Scientist: The target is the [histone H3]-lysine(4) N-trimethyltransferase from Candidatus Woesearchaeota archaeon.

Target sequence: MIKQKSRIHGYGIFAERKIAKNEEFYKIPLDNILGHNAPKAAHIGDGLYVLDEKVLNWVNHSCEPNSAIDLGKTVLYALREIASGEEITVDYDKTEGEGDKIPCNCGSRLCRGYFTGLV

Starting minibinder: GKEKEEEKKRKRRERIIRFMKRIDKRKEYLEKKYRVSFSKPDDDPGAIRIIEMVSRDGKYRFTLEFPAKDAERGFKKFFRAIELIERRLQ

In silico complex, binder last:
């Protein structure tokens, strides 16, 4: 996975190879767990959050994502096959229980216009 | 009334005491694998507002900030974070 300029927002994370459907392709680092929400933090279940400044912080939201966070295993996995060079995206509304409504520019025809998070 | 308020306060205190006893029982185990510190504000005696934990190999860190009134919830999150880290170590 590589950080590159995104068409969705700022920088994003991009696949460097084909990723199979249901593949657990990223083990979220647990070296910085917070017991509360914070800017750029991602919810990993049970009111726990992680700060992953190398990867997860840069993973953009999409209303039609190709990836998801497994809250039980603390991994990213693919919801479908992801091509090499494709931007990795998740639906943060499915995992973030609270936060501000952030304008969404994912480009999906099913776009809700916003997603939940802290900036 | 007043009697219901005192009963709620007493039950809350009892729950906090039980959680603190669980910490004490697990202290030797935790200190073997982790460094854990508890801090409280100078202006709020007896309150626990920050839990900081780092694994002895330095690979895992947990930080929790919470209002003193939420001590039960705070300790529950602390133990859940330890469980999550322990699963990763398996």

Colleague: All structures and effects on binding here are computed rather than measured.

Scientist: What does changing the binder's phenylalanine 19 to arginine do?

Colleague: The variant ranks lower, with no reliable placement on the target, so the starting design stays the parent. Phe19, in the first helix, has no lasting target contact. A charge there may disturb the binder's own fold.

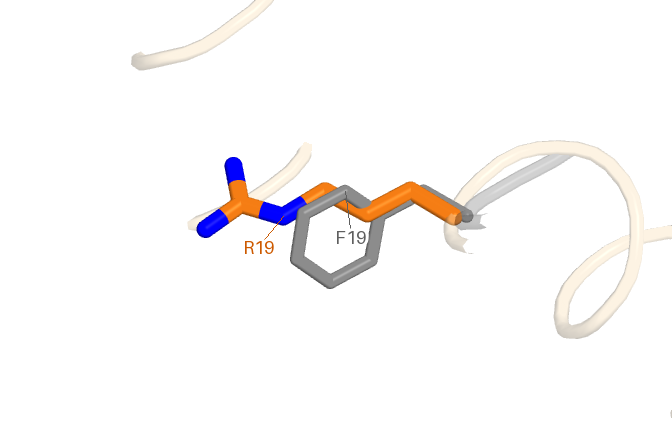
Phenylalanine 19 to arginine, overlaid on the parent's pose, with the old side chain gray, the new one orange and no target residue (otherwise blue) within range. Each close-up shows one of several predicted models, with close polar atoms joined by dashes; the text follows the consensus of the predictions, so the two can differ.

Scientist: And threonine 63 to tyrosine?

Colleague: The modelled interface improves, making this the new parent. Position 63, on the binder's third strand, hydrogen-bonds backbone to backbone with the target's Ile33 and Gly35. Tyrosine keeps that pairing and adds packing against the target's Leu34 and His36, which its broad ring apparently covers better than threonine can.

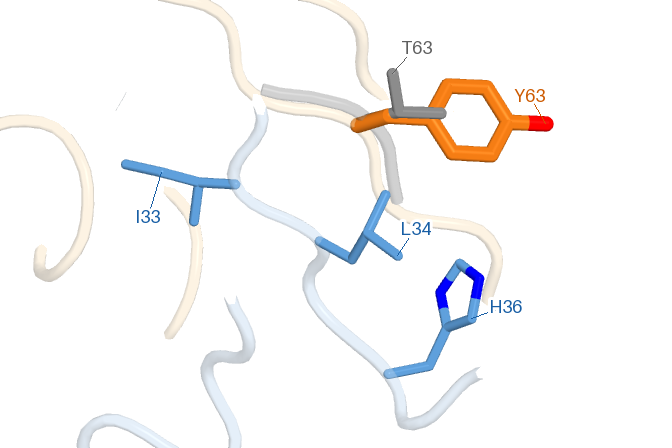
Threonine 63 to tyrosine, with target Ile33, Leu34 and His36.

Scientist: What about arginine 61 to lysine, phenylalanine 62 to tryptophan and arginine 80 to lysine together?

Colleague: That ranks far lower and is dropped. In the parent, Arg61 pairs with the target's backbone, Phe62 lies against target Ile33 and Gly35, and Arg80, on the second helix, forms a salt bridge with target Asp46. The variant has no dependable pose. Tryptophan may be too bulky, but the swaps aren't separated here.

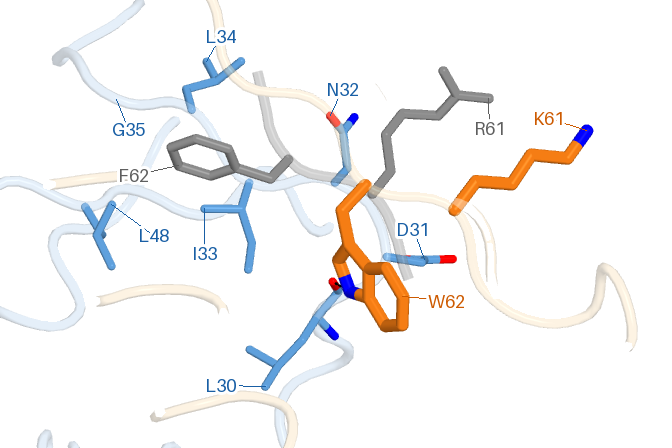
Phenylalanine 62 to tryptophan and arginine 61 to lysine, with target residues including Leu30, Ile33 and Gly35.

Scientist: How does arginine 49 to valine fare?

Colleague: Predicted affinity decreases, so the parent stands. Neither residue at this second-strand position holds on to the target. The binder's Lys77 stops packing against target Gly35, but the contacts don't reveal why.

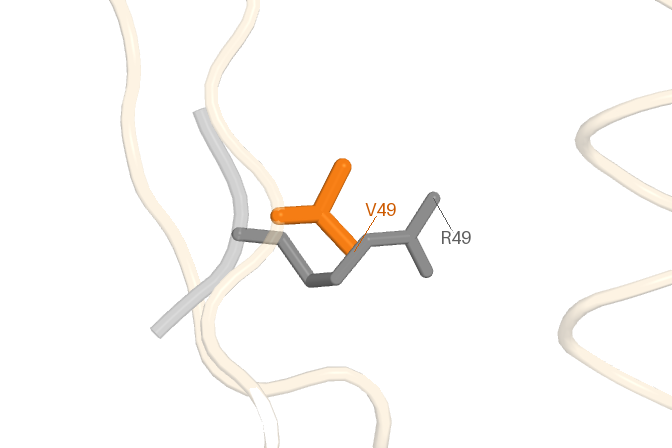
Arginine 49 to valine, with no target residue close enough to draw.

Scientist: Leucine 64 to threonine?

Colleague: It ranks higher and becomes the parent. Both side chains sit on the third strand against the target's Gly35. In the second helix, Ala81 now meets target Leu48, and Leu84 meets target Leu30. Threonine is smaller and well suited to strands, so it may let that helix settle closer.

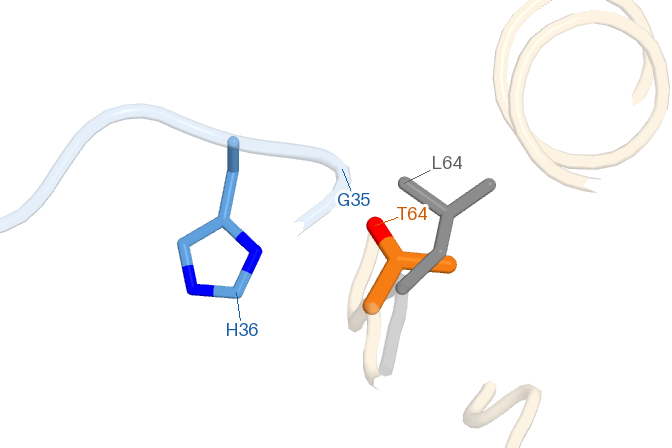
Leucine 64 to threonine, with target Gly35 and His36.

Scientist: Suppose we combine phenylalanine 38 to leucine, lysine 40 to glutamate and leucine 89 to glutamate.

Colleague: Predicted affinity increases, and all three carry forward. They lie in the first strand, a loop and the second helix, without steady target contact before or after. Elsewhere, Thr64 gains a hydrogen bond to the target's Gly35 backbone, Ala81 reaches target Ile33, and Leu84 trades target Leu30 for Leu71. The benefit looks indirect, and no single swap can take the credit.

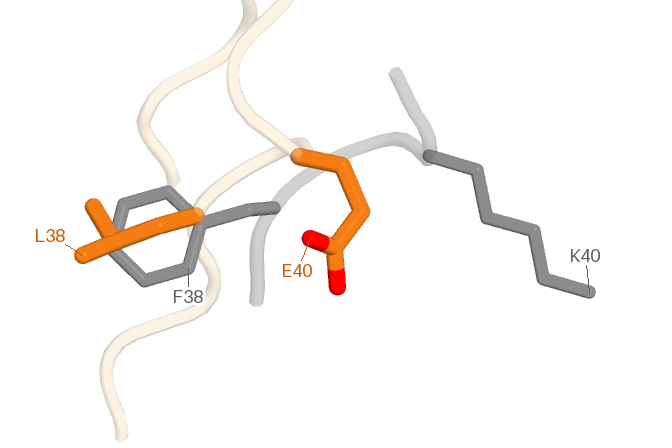
Phenylalanine 38 to leucine and lysine 40 to glutamate, with no target residue in range.

Scientist: What happens with lysine 59 to glutamate, phenylalanine 62 to tyrosine and arginine 88 to lysine?

Colleague: The modelled interface deteriorates sharply, and we keep the parent. Loop position 59 only grazes the target either way, and Tyr62 packs as phenylalanine did. In the second helix, Lys88 retains arginine's hydrogen bonds to target Ile28 and Thr74 but loses its packing against target Lys27. The binder's Arg87 also leaves target Gly72. These modest changes don't fully explain so large a drop.

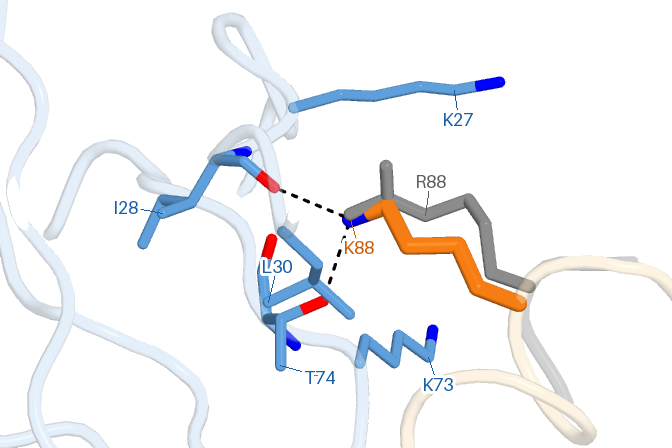
Arginine 88 to lysine, with target Lys27, Ile28, Leu30 and Thr74.

Scientist: Take phenylalanine 62 to proline, threonine 64 to aspartate and leucine 84 to tyrosine.

Colleague: This variant ranks much lower and is discarded, with no trustworthy pose. The parent's Phe62 and Thr64 both rest on target Gly35, Thr64 also hydrogen-bonds to target His36, and Leu84 packs against target Leu71 and Thr74. Proline lacks a backbone NH and aspartate is a poor strand former, so the pairing strand may be disrupted, though Tyr84 could contribute too.

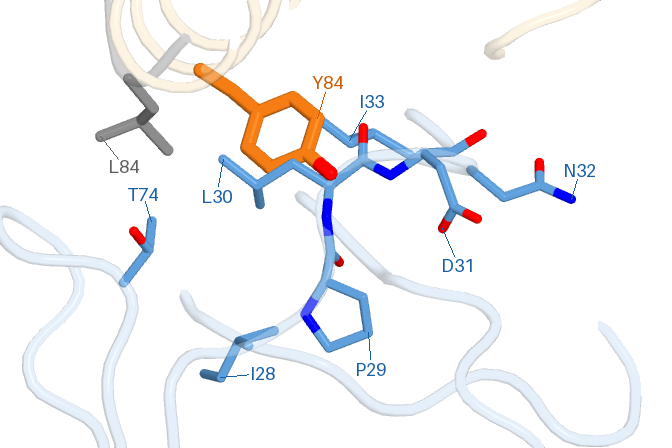
Leucine 84 to tyrosine, overlaid on the parent's pose, with target residues including Leu30, Ile33 and Thr74.

Scientist: And lysine 77 to glutamate alone?

Colleague: Predicted affinity decreases, so lysine stays. From the second helix, Lys77 hydrogen-bonds to the target's Gly35 backbone and packs against Gly35 and Gly47. Glutamate keeps only the Gly35 packing, and the binder's Tyr63 loses touch with target His36. A carboxylate cannot donate that hydrogen bond, and the target's nearby Asp46 and Glu98 may repel it.

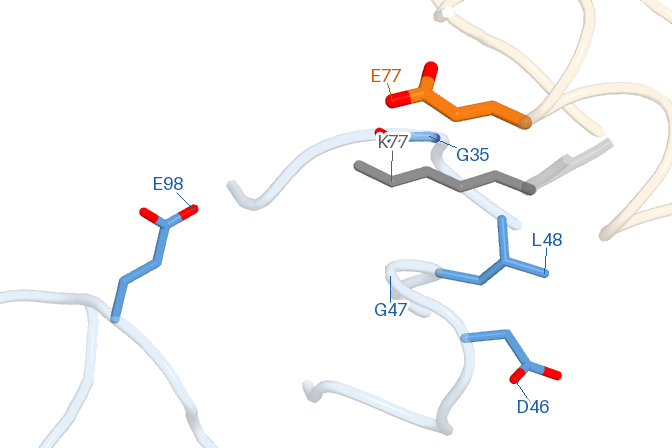
Lysine 77 to glutamate, with target Gly35, Asp46, Gly47 and Glu98.

Scientist: What does arginine 80 to lysine do by itself?

Colleague: The ranking is essentially unchanged, and the parent remains. Arginine's salt bridge to target Asp46 and packing on Leu48 give way to simple packing against Asp46, while the binder's Lys77 gains a hydrogen bond to the target's Gly47 backbone. That salt bridge seems dispensable, at least with a positive charge still there.

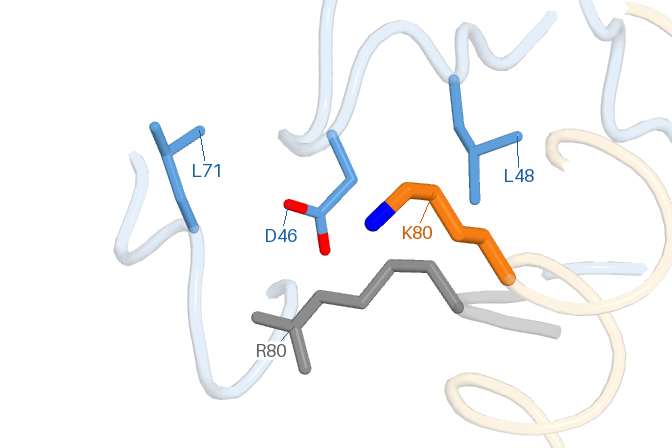
Arginine 80 to lysine, with target Asp46, Leu48 and Leu71.

Scientist: How about phenylalanine 62 to histidine, tyrosine 63 to glutamate and lysine 77 to leucine?

Colleague: The modelled interface deteriorates badly, so none is kept. His62 adds a hydrogen bond to the target's Ile33 backbone but no longer covers Gly35. Glu63 preserves the strand pairing without tyrosine's packing on target Leu34 and His36. Leu77 packs like lysine but cannot hydrogen-bond to target Gly35. Each gives something up, and the losses may add together.

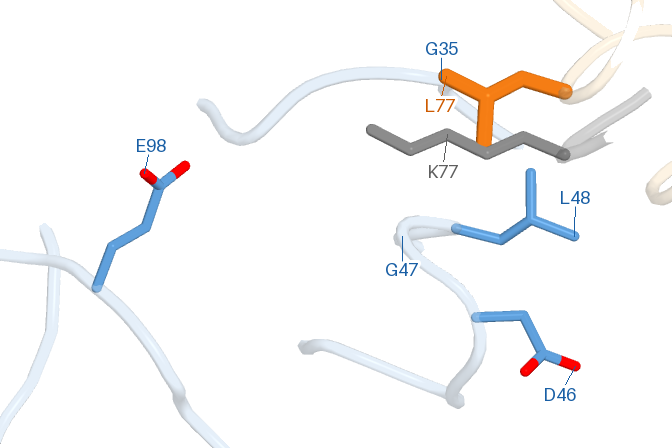
Lysine 77 to leucine, with target Gly35, Asp46, Gly47 and Leu48.

Scientist: Now glutamate 6 to lysine, arginine 61 to lysine and alanine 81 to valine?

Colleague: Predicted affinity holds about level, leaving the parent in place. Position 6, in the first helix, stays off the target. Lys61 keeps the backbone pairing with target Ile33, extends it to Leu30 and touches Asp31. Val81 meets target Ile33 and Leu48 as alanine did, although the binder's Ile85 loses Ile33. With lysine tolerated at both 61 and 80, tryptophan 62 becomes the likeliest cause of that earlier lost pose.

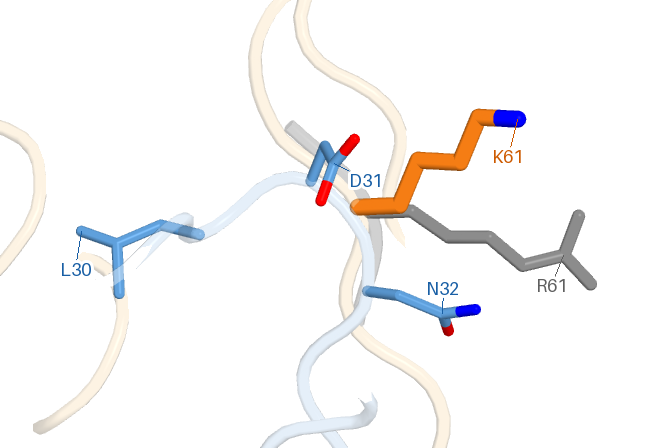
Arginine 61 to lysine, with target Leu30, Asp31 and Asn32.

Scientist: What of arginine 61 to glutamine, tyrosine 63 to phenylalanine and leucine 84 to lysine?

Colleague: The variant ranks lower and is set aside. Gln61 and Phe63 reproduce the parent's contacts. Lys84 abandons leucine's packing on target Leu71 and Thr74, lying against Ile44 and Leu48 and hydrogen-bonding to the Ile44 and Leu71 backbones. The binder's Arg88 also loses a hydrogen bond to target Thr74. I suspect the charge at 84 suits this largely nonpolar patch poorly, but that swap isn't isolated.

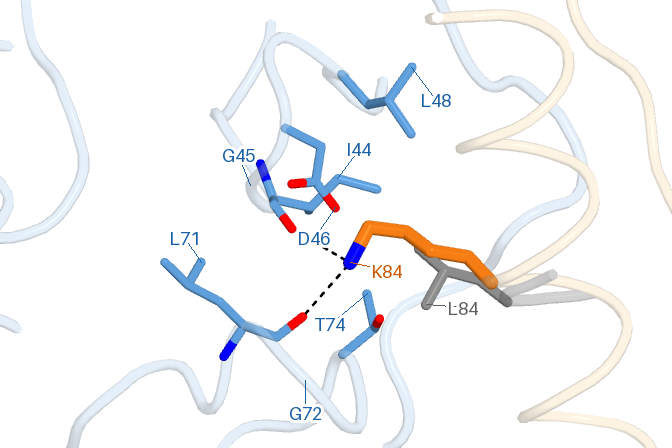
Leucine 84 to lysine, with target Ile44, Leu48, Leu71 and Thr74.

Scientist: And glutamate 65 to arginine, arginine 87 to glycine and arginine 88 to leucine?

Colleague: Predicted affinity decreases steeply, and the parent is retained. On the third strand, Arg65 packs against target His36, which glutamate only brushed. But Gly87 gives up arginine's packing and backbone hydrogen bond at target Gly72. Leu88 keeps only target Leu30, losing Lys27 and the hydrogen bonds to Ile28 and Thr74. The helix end probably loses its anchoring, and glycine may also loosen it.

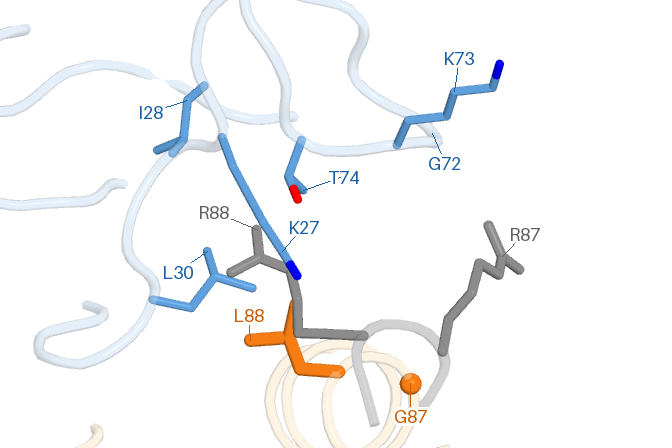
Arginine 88 to leucine and arginine 87 to glycine, with target Lys27, Ile28, Leu30, Gly72 and Thr74.

Scientist: Isoleucine 85 to lysine?

Colleague: It ranks far lower, so isoleucine stays. Ile85, in the second helix, packs against the target's Ile33, whereas lysine finds no stable contact. The binder's Leu84 and Arg87 also let go of target Leu71 and Gly72. This single swap suggests the spot needs a well-fitting hydrophobic side chain.

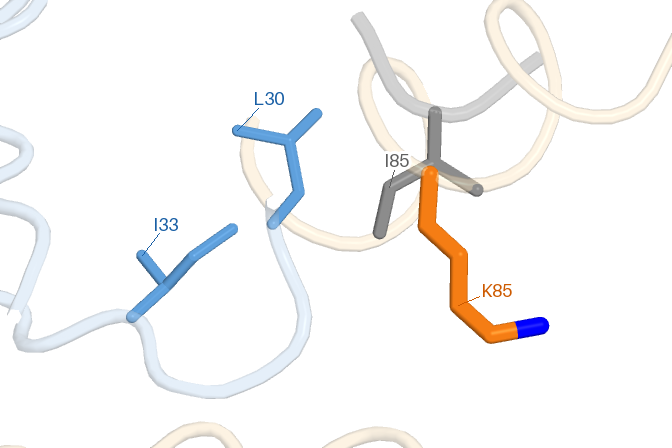
Isoleucine 85 to lysine, with target Leu30 and Ile33.

Scientist: What about arginine 80 to lysine, leucine 84 to tyrosine and isoleucine 85 to leucine?

Colleague: The modelled interface deteriorates greatly, and the parent stands. Lys80 and Leu85 only skim the target residues their predecessors held. Tyr84 leaves target Leu71 for Ile44 and Leu48, hydrogen-bonding to Thr74 and the Ile44 backbone. The binder's Ala81 loses target Ile33. Since lysine 80 alone was neutral, the bulk at 84 or the altered branching at 85 may be displacing the helix.

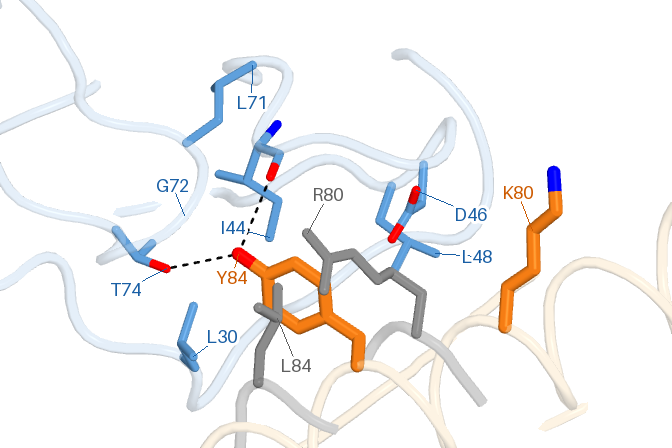
Leucine 84 to tyrosine and arginine 80 to lysine, with target Ile44, Asp46, Leu48, Leu71 and Thr74.

Scientist: Which design comes out best?

Colleague: The current parent, carrying Leu38, Glu40, Tyr63, Thr64 and Glu89. It ranks far higher than the start, with a confidently predicted interface.

Final sequence: GKEKEEEKKRKRRERIIRFMKRIDKRKEYLEKKYRVSLSEPDDDPGAIRIIEMVSRDGKYRFYTEFPAKDAERGFKKFFRAIELIERREQ

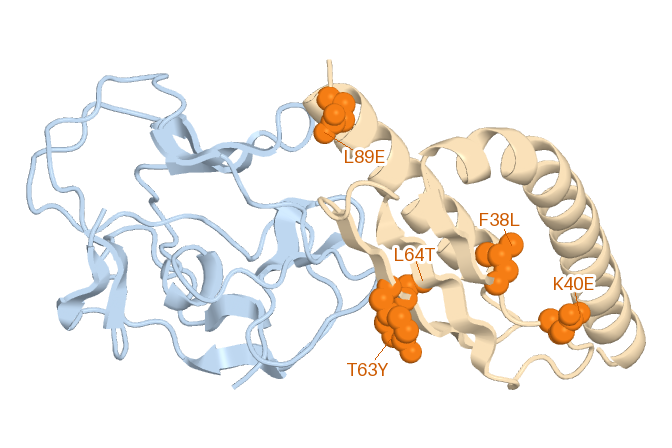
The final complex, with the target pale blue, the binder pale orange and side chains differing from the start as orange spheres.

Scientist: So what does this target want from a binder?

Colleague: The predictions favor a strand pairing with the target's Ile33 to Gly35, with a helix packed alongside. On the binder's strand, they favor phenylalanine at 62, an aromatic ring at 63 over target Leu34 and His36, and threonine at 64. Position 61 pairs through its backbone and accepts arginine or lysine.

On the helix, they favor Lys77 bonding to the target's Gly35 backbone, arginine or lysine at 80 near target Asp46, a small nonpolar residue at 81, Leu84, and Ile85 against target Ile33. Arg87 and Arg88 supply hydrogen bonds to the target's backbone.

They argue against glutamate at 77, lysine at 85, and, away from the interface, arginine at 19 or valine at 49. Replacing Phe62, Leu84, Arg87 or Arg88 also looks risky, though that evidence comes only from combined swaps.